The target is a 2OG-Fe(II) oxygenase, possibly a single domain of it: MFNWEPGRQGTGYEKLKIWNRWRYFSQFKWDIYLLRYPTGSGIPKHRDPVPKHRHYRLNIYLRNAKAGGVPEHDGAIISNRFFTLFRPDIHEHSVSTVTVGTRYVLSIGLSKLVVE

The starting antibody Fv, numbered sequentially along each chain: VH: DVQLQESGPSLVKPSQTLSLTCSVTGDSIKYFGLSWIRKFPGNRLEYMGYVAFNGETLYNPSLKSRISITRDTSKNQYYLDLNSVTTEDTATYYCANVNLTYWGQGTLVTVSA VL: DIVLTQSPATLSVTPGNSVSLSCRASQSVRDELHWYQQKSHESPRLLIKYASERMSGIPSRFRGRGRGTRFRLSINSVETEDFGMYFCQQSDDFPYTFGGGTKLEIK

The predicted pose of the binder on its target:
Amino acid sequence: MFNWEPGRQGTGYEKLKIWNRWRYFSQFKWDIYLLRYPTGSGIPKHRDPVPKHRHYRLNIYLRNAKAGGVPEHDGAIISNRFFTLFRPDIHEHSVSTVTVGTRYVLSIGLSKLVVE
Amino acid sequence: DVQLQESGPSLVKPSQTLSLTCSVTGDSIKYFGLSWIRKFPGNRLEYMGYVAFNGETLYNPSLKSRISITRDTSKNQYYLDLNSVTTEDTATYYCANVNLTYWGQGTLVTVSA
Amino acid sequence: DIVLTQSPATLSVTPGNSVSLSCRASQSVRDELHWYQQKSHESPRLLIKYASERMSGIPSRFRGRGRGTRFRLSINSVETEDFGMYFCQQSDDFPYTFGGGTKLEIK
Repeated sequence: MFNWEPGRQGTGYEKLKIWNRWRYFSQFKWDIYLLRYPTGSGIPKHRDPVPKHRHYRLNIYLRNAKAGGVPEHDGAIISNRFFTLFRPDIHEHSVSTVTVGTRYVLSIGLSKLVVE
Repeated sequence: DVQLQESGPSLVKPSQTLSLTCSVTGDSIKYFGLSWIRKFPGNRLEYMGYVAFNGETLYNPSLKSRISITRDTSKNQYYLDLNSVTTEDTATYYCANVNLTYWGQGTLVTVSA
Repeated sequence: DIVLTQSPATLSVTPGNSVSLSCRASQSVRDELHWYQQKSHESPRLLIKYASERMSGIPSRFRGRGRGTRFRLSINSVETEDFGMYFCQQSDDFPYTFGGGTKLEIK
């Protein structure tokens, strides 16, 4: 019923597209994903540059793994135990291996076209 | 896309170390994590442990300090060492990815004097 | 350790009939319960993850349900290729554990 897709890094985490829309000719691109990190999955340290855009991401922590699955960010606009708002395009970030349980994150992305 | 194959001796004497290799073909194992699972006579499955994509390991406490899982990313190989074996360690040994979606064909290891 | 108890141990069925396999956990595993099929001389094959999510390529006659401590795997209109062993497995707590299996055999 749900169309879970592999995450971009191929490390076993999964994503479910809830919504994405490039609405008319605008400076903004939006997406909303549900992310699932099964036991044994994670994300190595990386960045997600978007050409000609600034990219913002709000990760809302819906369910933490029982062990592992710890997010790390080299920088964040706001970060606490409930969510992190950050720039994945310029700051490295990672998720350690989920060792027990499953991690779920509601991830809302915004990319703003950069006017030069 | 990914194939796993176990290899190693089929007969090991008690008190020795059981050593197995899992060879991964297909995709690079740079971000690949691997589990070892064994099936005893009588169809009982036991999860032994894993090595994650970043090299971190987690072992079943029932195996305590007897188990070691290592890898060589340049060879796309993963290794299981089980020390001080007894006849109770006779089983078919499988390697699988962390999500248990790809499995090797299994290798029977008999521990007998 | 979380104990998974599968019943019945053996299920004899005529092809075309439907069956239901049970898996009970000694404590809640939430939705972290997965089903595997193992045919003779083959490796285990993941059928259903997270209690109800069929893996790609698994026929729709396989259906899982349950949450917490009680889980079932249903096979509607059993085909000859379905005979073999079925195992449940939990990933809610470490060590991960498997049930003792249900053998599905021809009647």

Every structure and binding outcome here is a computational prediction, not a measurement.

Round 1. Heavy Leu58 grazes target Thr99, while light Tyr50, in CDR-L2, rests against target Arg36 and Thr102 and hydrogen-bonds to the latter. What happens to binding in the heavy L58V/light Y50K variant?

Result: Predicted binding falls sharply. Heavy Val58 remains peripheral. Light Lys50 keeps the hydrogen bond but leaves target Arg36 and brings positive charge near target Arg63. Lost ring packing and repulsion are plausible causes, though neither substitution is isolated.

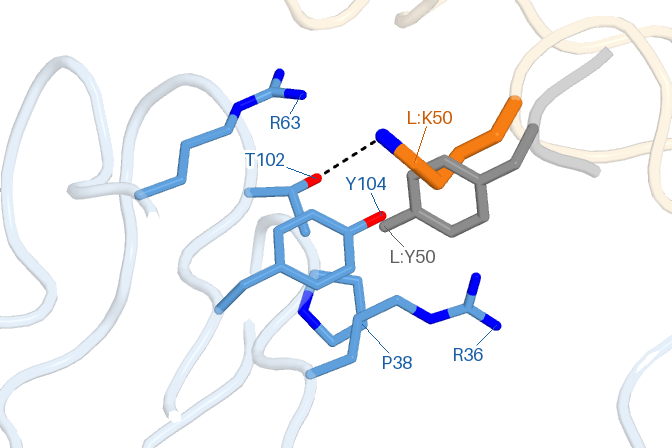
Light Y50K, old side chain gray and new orange, with target Arg36, Arg63 and Thr102 in blue. In every panel, a dashed line is a polar contact in that particular model; the discussion ignores those that don't recur across predictions.

Round 2. Heavy Asn99, in CDR-H3, skims target Gly12, Pro38 and Thr39; light Ser91, in CDR-L3, skims target Thr39 and Gly101. Is heavy N99Y/light S91D likely to hurt the interaction?

Result: No, it is predicted to stay about the same. Heavy Tyr99 hydrogen-bonds to the target backbone at Thr11 and Gly12, and light Asp91 to target Thr39 and Gly101. The cost of burying polar groups may offset these gains. The starting design stays.

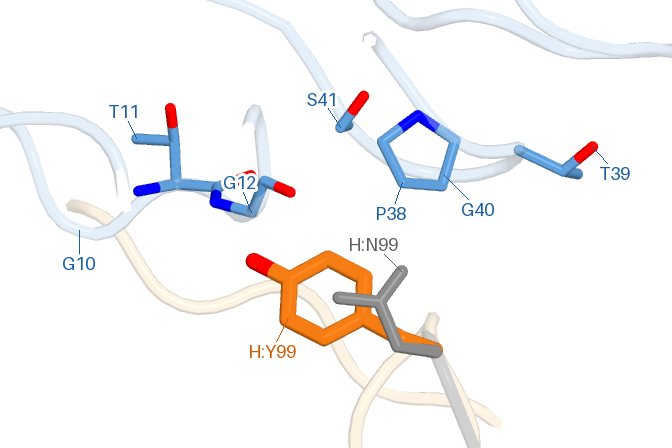
Heavy N99Y with target Thr11, Gly12, Gly40 and Ser41.

Round 3. Light Lys49, a framework residue, forms a salt bridge with target Glu14 near target Arg36; light Asp93 brushes target Val100. Suppose light K49H/D93F were present. Would this be a poorer binder?

Result: No, it is modelled as about equally good, and is not kept. Both new side chains make only faint contact. Losing the bridge may be balanced by less repulsion from target Arg36.

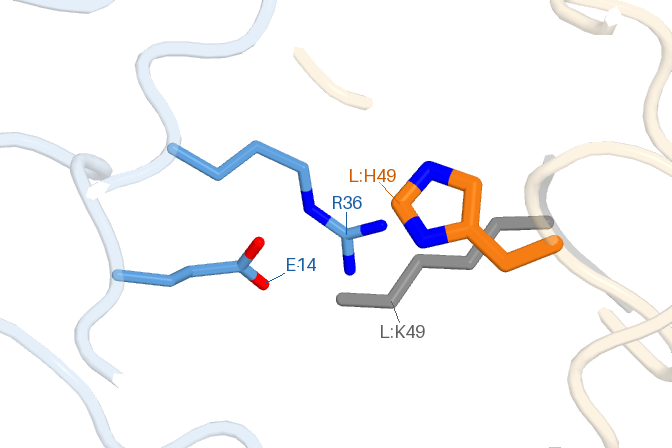
Light K49H with target Glu14 and Arg36.

Round 4. Light Glu53 pairs with target Arg36, and light Asp92 holds target Lys66 through a salt bridge and a backbone hydrogen bond. What would you expect from light E53D/D92N?

Result: Expect weaker binding. Light Asp53 keeps its bridge and adds a hydrogen bond to target Trp4, but light Asn92 nearly lets go of target Lys66. That lost charge is the likelier cause, even though light Asp93 takes over the bridge.

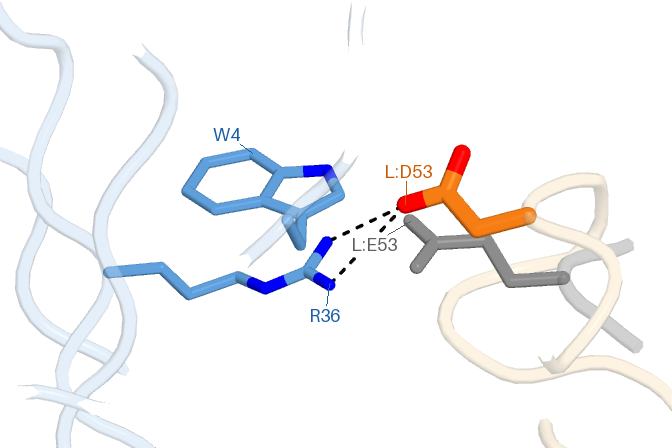
Light E53D with target Trp4 and Arg36.

Round 5. Light Tyr50 lies against target Arg36 and Thr102. How does light Y50N alone stack up against the best design so far?

Result: Far behind it in predicted binding. The model cannot place the binder reliably, so there are no new contacts to read. Together with round 1, this suggests that the aromatic ring matters.

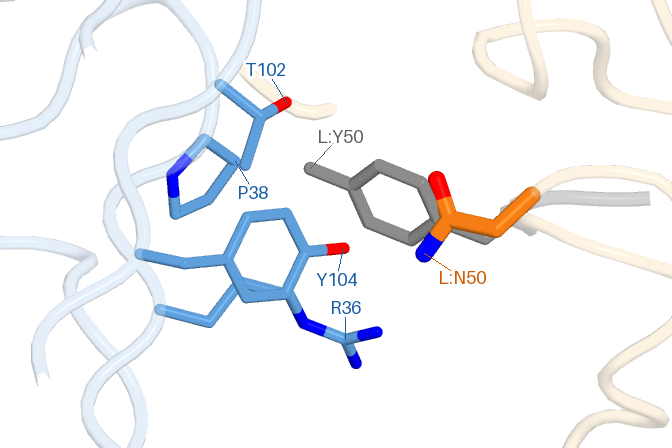
Light Y50N with target Arg36, Pro38, Thr102 and Tyr104.

Round 6. Heavy Tyr50, in CDR-H2, just reaches target Thr97, Val98 and Thr99; light Asp92 pairs with target Lys66. What happens to binding with heavy Y50F/light D92E?

Result: It is predicted to stay put, and neither substitution is kept. Heavy Phe50 settles against target Thr39, and light Glu92 preserves the salt bridge, suggesting that either acid can serve there.

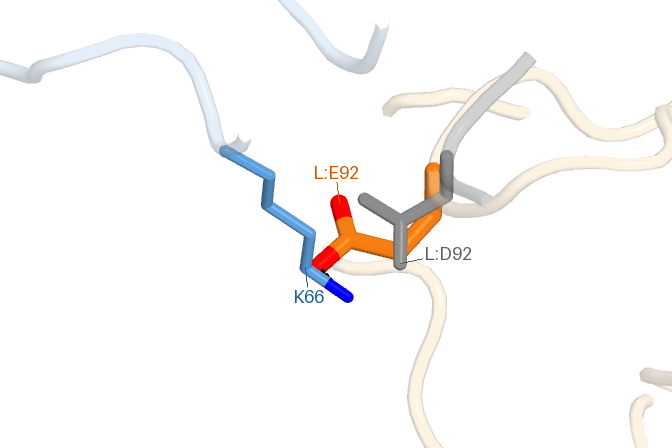
Light D92E with target Lys66.

Round 7. Light Lys49 sits near both target Glu14 and Arg36, bridging to the former. Could you say whether light K49D is likely to hurt the interaction?

Result: Yes, it is predicted to hurt badly, and no dependable binding arrangement emerges. Since histidine is tolerated here, an acid facing target Glu14 is a likelier explanation than the lost bridge alone.

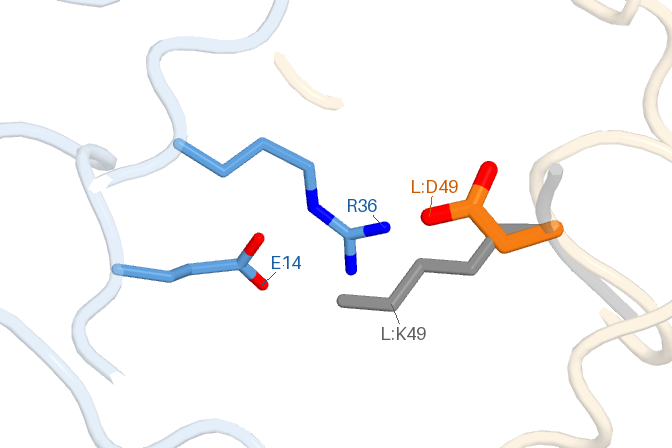
Light K49D with target Glu14 and Arg36.

Round 8. Heavy Glu56, in CDR-H2, grazes target Thr97, while light Asp92 bridges to target Lys66. Suppose heavy E56Q/light D92L were present. Would binding be poorer?

Result: Yes, predicted binding is poorer. Heavy Gln56 stays marginal and light Leu92 loses the bridge. Small gains nearby, including a hydrogen bond from heavy Tyr50 to the target Thr99 backbone, apparently do not compensate. Rounds 4 and 6 also point to an acid at light position 92.

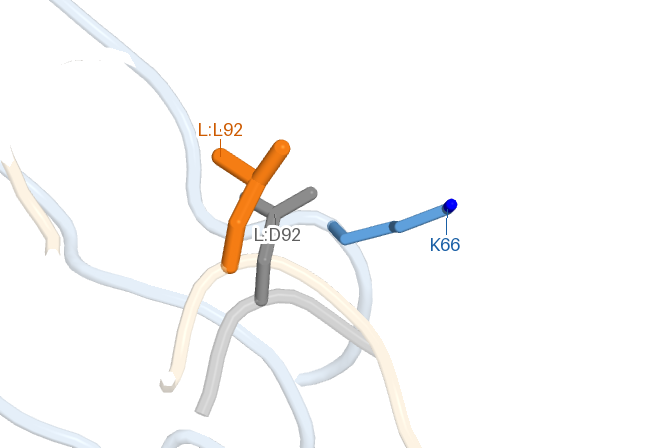
Light D92L with target Lys66.

Round 9. Heavy Val98, in CDR-H3, sits against target Gly40, and light Glu53 pairs with target Arg36. What would you expect if heavy V98Q/light E53Q were applied?

Result: Expect much weaker binding, with no trustworthy model of the complex. One substitution puts a longer polar side chain at a packing site and the other removes a paired charge; either could be responsible.

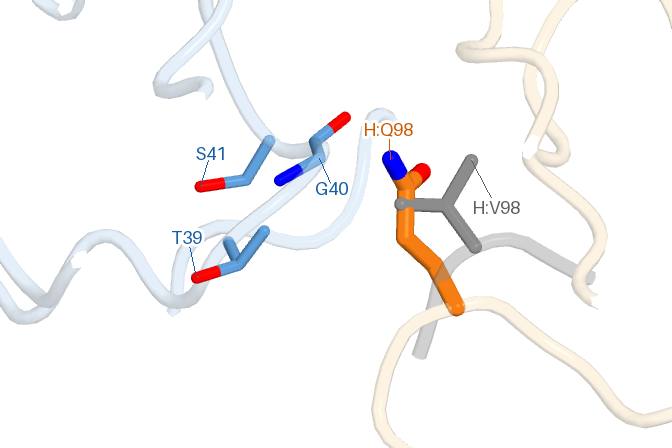
Heavy V98Q with target Thr39, Gly40 and Ser41.

Round 10. Light Phe94, in CDR-L3, makes only glancing contact with target Val100. How does light F94V compare with the best design so far?

Result: Ahead of it in predicted binding, so it is carried forward. Light Val94 nestles against target Val100, heavy Phe53 gains contact with target Thr97, and heavy Asn99 hydrogen-bonds to the target Gly12 backbone. The smaller side chain may let both chains seat more closely.

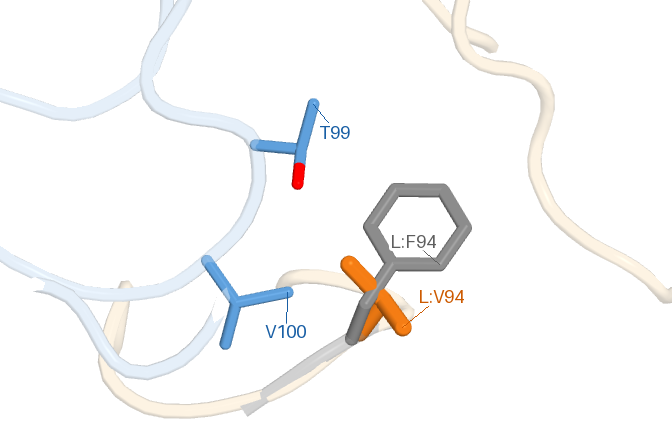
Light F94V with target Thr99 and Val100.

Round 11. Heavy Leu58 now leans on target Thr99, while heavy Thr101, in CDR-H3, has no consistent partner. What happens to binding with heavy L58K/T101Y?

Result: It is predicted to go up, and both substitutions are kept. Heavy Tyr101 lies against target Glu14 and hydrogen-bonds to it, while heavy Lys58 only skims target Thr99. The tyrosine's reach may explain the gain, but it is not tested alone.

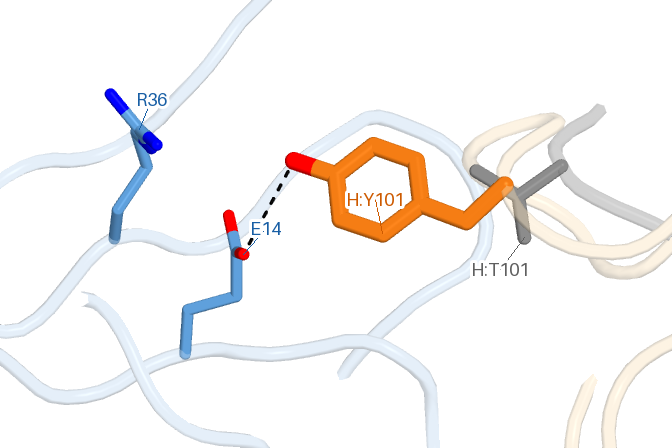
Heavy T101Y with target Glu14 and Arg36.

Round 12. Heavy Ser28, in CDR-H1, brushes target Arg8, Gln9 and Gly10. Light Glu32, in CDR-L1, bridges to target Arg63 and hydrogen-bonds to target Thr102. Is heavy S28G/light E32D likely to hurt?

Result: No, it is predicted to help, and both are carried forward. Heavy Gly28 has no stable contact. Light Asp32 keeps both partners, though not the bond to the target Thr102 backbone, and light Asp92 gains a bridge to target Arg63. The shorter acid may let its neighbor share that arginine, although the glycine could also contribute.

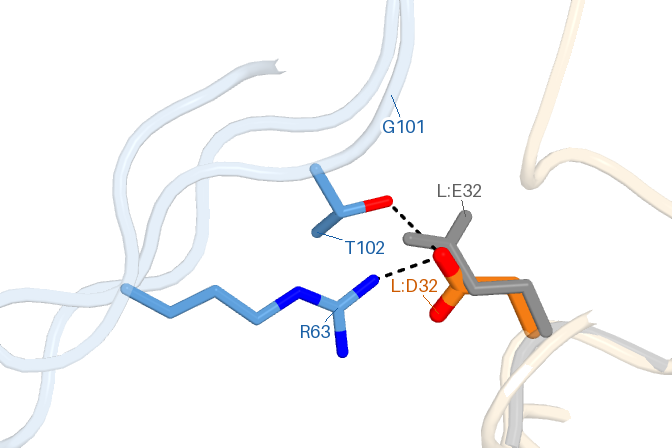
Light E32D with target Arg63, Gly101 and Thr102.

Round 13. Heavy Tyr101 hydrogen-bonds to target Glu14; light Asp93 only grazes target Lys66 and Val100. Suppose heavy Y101F/light D93S were present. Would this be a poorer binder?

Result: Yes, a far poorer one in the prediction. Heavy Phe101 keeps the packing but lacks the bonding hydroxyl. Light Ser93 stays peripheral, yet light Asp92 loses its bridge to target Arg63 and its backbone bond to target Lys66. Both substitutions may contribute.

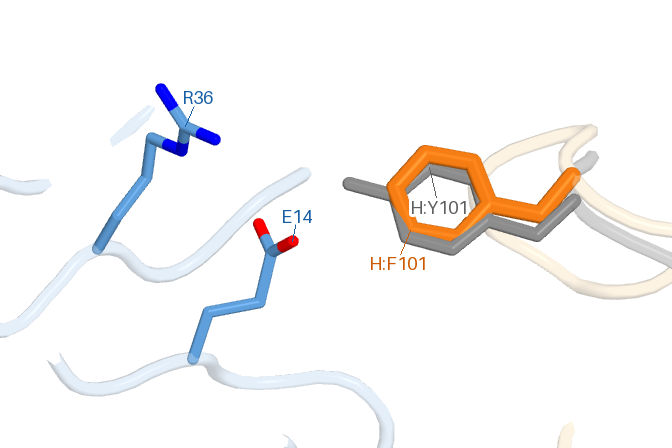
Heavy Y101F with target Glu14 and Arg36.

Round 14. Light Asp31, in CDR-L1, forms a salt bridge with target Arg63. What would you expect from light D31G?

Result: Expect roughly unchanged binding; the substitution is not kept. Light Gly31 loses the contact, but light Asp32 and Asp92 still engage that arginine, probably making this bridge dispensable.

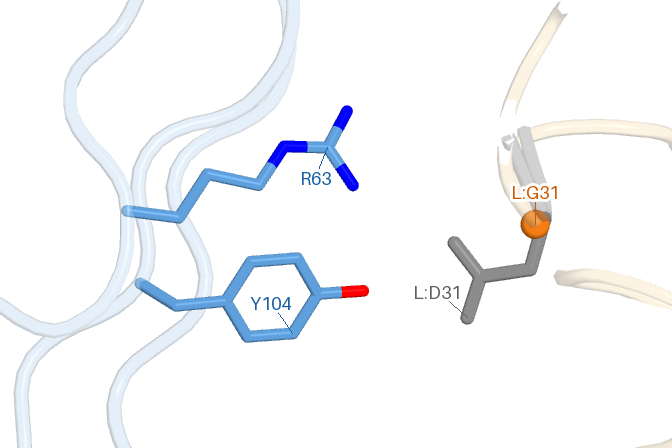
Light D31G with target Arg63 and Tyr104.

Round 15. Light Tyr96, in CDR-L3, rests on target Thr39. How does light Y96L stack up against the best design so far?

Result: Roughly level in predicted binding, so the tyrosine stays. Light Leu96 makes no lasting contact, and heavy Tyr50 shifts from target Thr39 to Thr97. This patch seems able to rearrange at little cost.

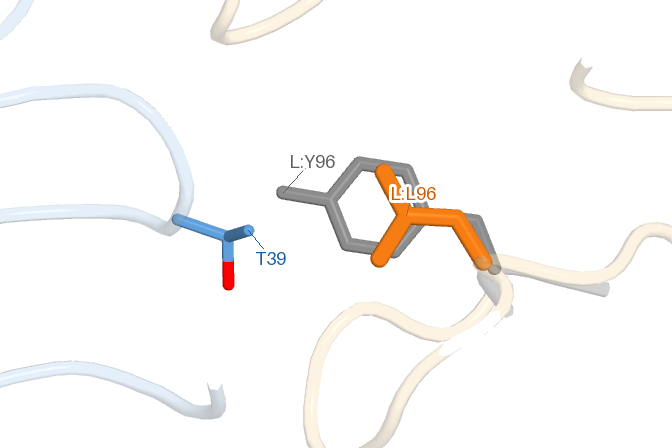
Light Y96L with target Thr39.

Round 16. Light Asp93 lightly touches target Lys66 and Val100. What happens to binding in the light D93T variant?

Result: It is predicted to go down. Light Thr93 gains a hydrogen bond to target Lys66, but light Asp92 loses the same interactions as in round 13. Light Asp93 may help position its neighbor in this design, although phenylalanine is tolerated in round 3, before that neighbor bridges to target Arg63.

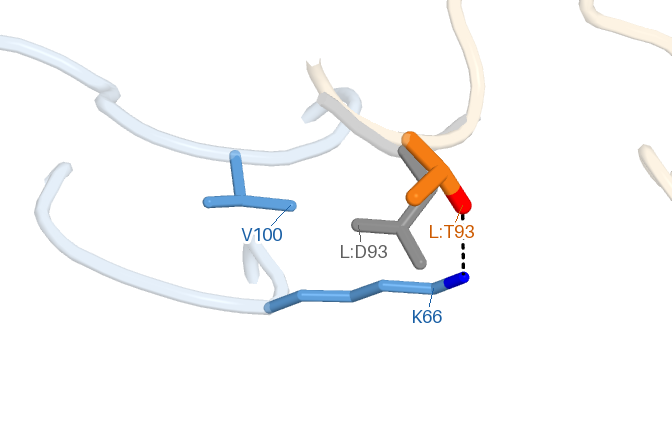
Light D93T with target Lys66 and Val100.

Round 17. Heavy Tyr31, in CDR-H1, lies against target Gln9, Thr11 and Pro44. Is heavy Y31R likely to hurt the interaction?

Result: Yes, modelled binding weakens. Heavy Arg31 runs along target Gln9 to Thr11 and bonds to the backbone there, but leaves target Pro44. Heavy Phe53 and Asn99 also lose some packing, suggesting that the ring supports the surrounding fit.

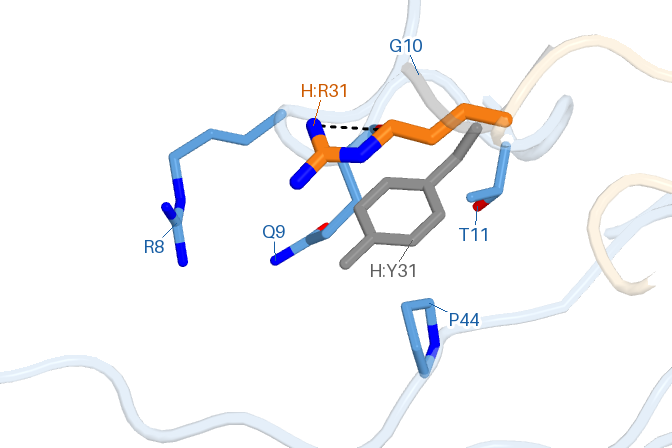
Heavy Y31R with target Gln9, Gly10, Thr11 and Pro44.

Round 18. Heavy Phe53, in CDR-H2, covers target Thr11, Thr97 and the loop from Ser41 to Pro44. Suppose heavy F53T were present. Would binding be poorer?

Result: Yes, it is predicted to be far poorer. Heavy Thr53 scarcely reaches the target, heavy Tyr31 loses target Thr11 and Pro44, and heavy Glu56 loses its hydrogen bond to target Thr97. Threonine is probably too small to anchor this patch.

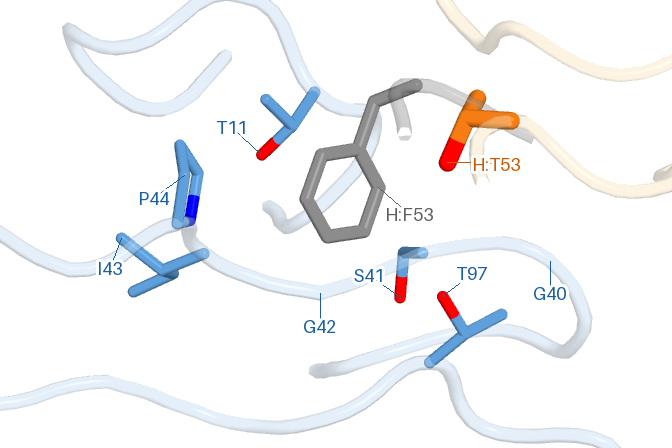
Heavy F53T with target Thr11, Ser41, Gly42, Ile43, Pro44 and Thr97.

The best design overall carries heavy S28G/L58K/T101Y and light E32D/F94V, and is predicted to bind far better than the start, with a confidently modelled interface: VH: DVQLQESGPSLVKPSQTLSLTCSVTGDGIKYFGLSWIRKFPGNRLEYMGYVAFNGETKYNPSLKSRISITRDTSKNQYYLDLNSVTTEDTATYYCANVNLYYWGQGTLVTVSA VL: DIVLTQSPATLSVTPGNSVSLSCRASQSVRDDLHWYQQKSHESPRLLIKYASERMSGIPSRFRGRGRGTRFRLSINSVETEDFGMYFCQQSDDVPYTFGGGTKLEIK

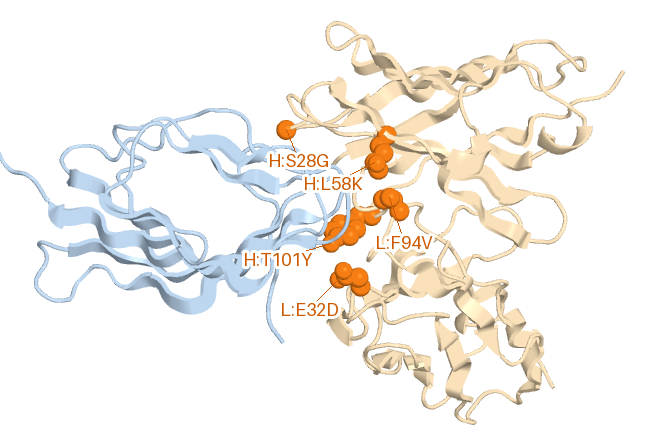
The final complex, target pale blue and binder pale orange, with substituted side chains as orange spheres.

Against this target, the predictions favor aromatic anchors: heavy Phe53 and Tyr31 on the target loops around Thr11 and Pro44, and light Tyr50 against target Arg36. They favor acids at light positions 32 and 92, facing target Arg63 and Lys66, with light Asp93 retained alongside. Compact light Val94 suits target Val100. Evidence from paired substitutions also supports heavy Tyr101 at target Glu14, and more tentatively heavy Val98 at target Gly40 and an acid at light position 53 beside target Arg36.

The predictions argue against trading the anchoring rings for small or charged side chains, neutralizing light position 92, or placing an acid at light position 49. They give no reason to pursue hydrogen bonds for their own sake, since a new one can come at the expense of neighboring contacts.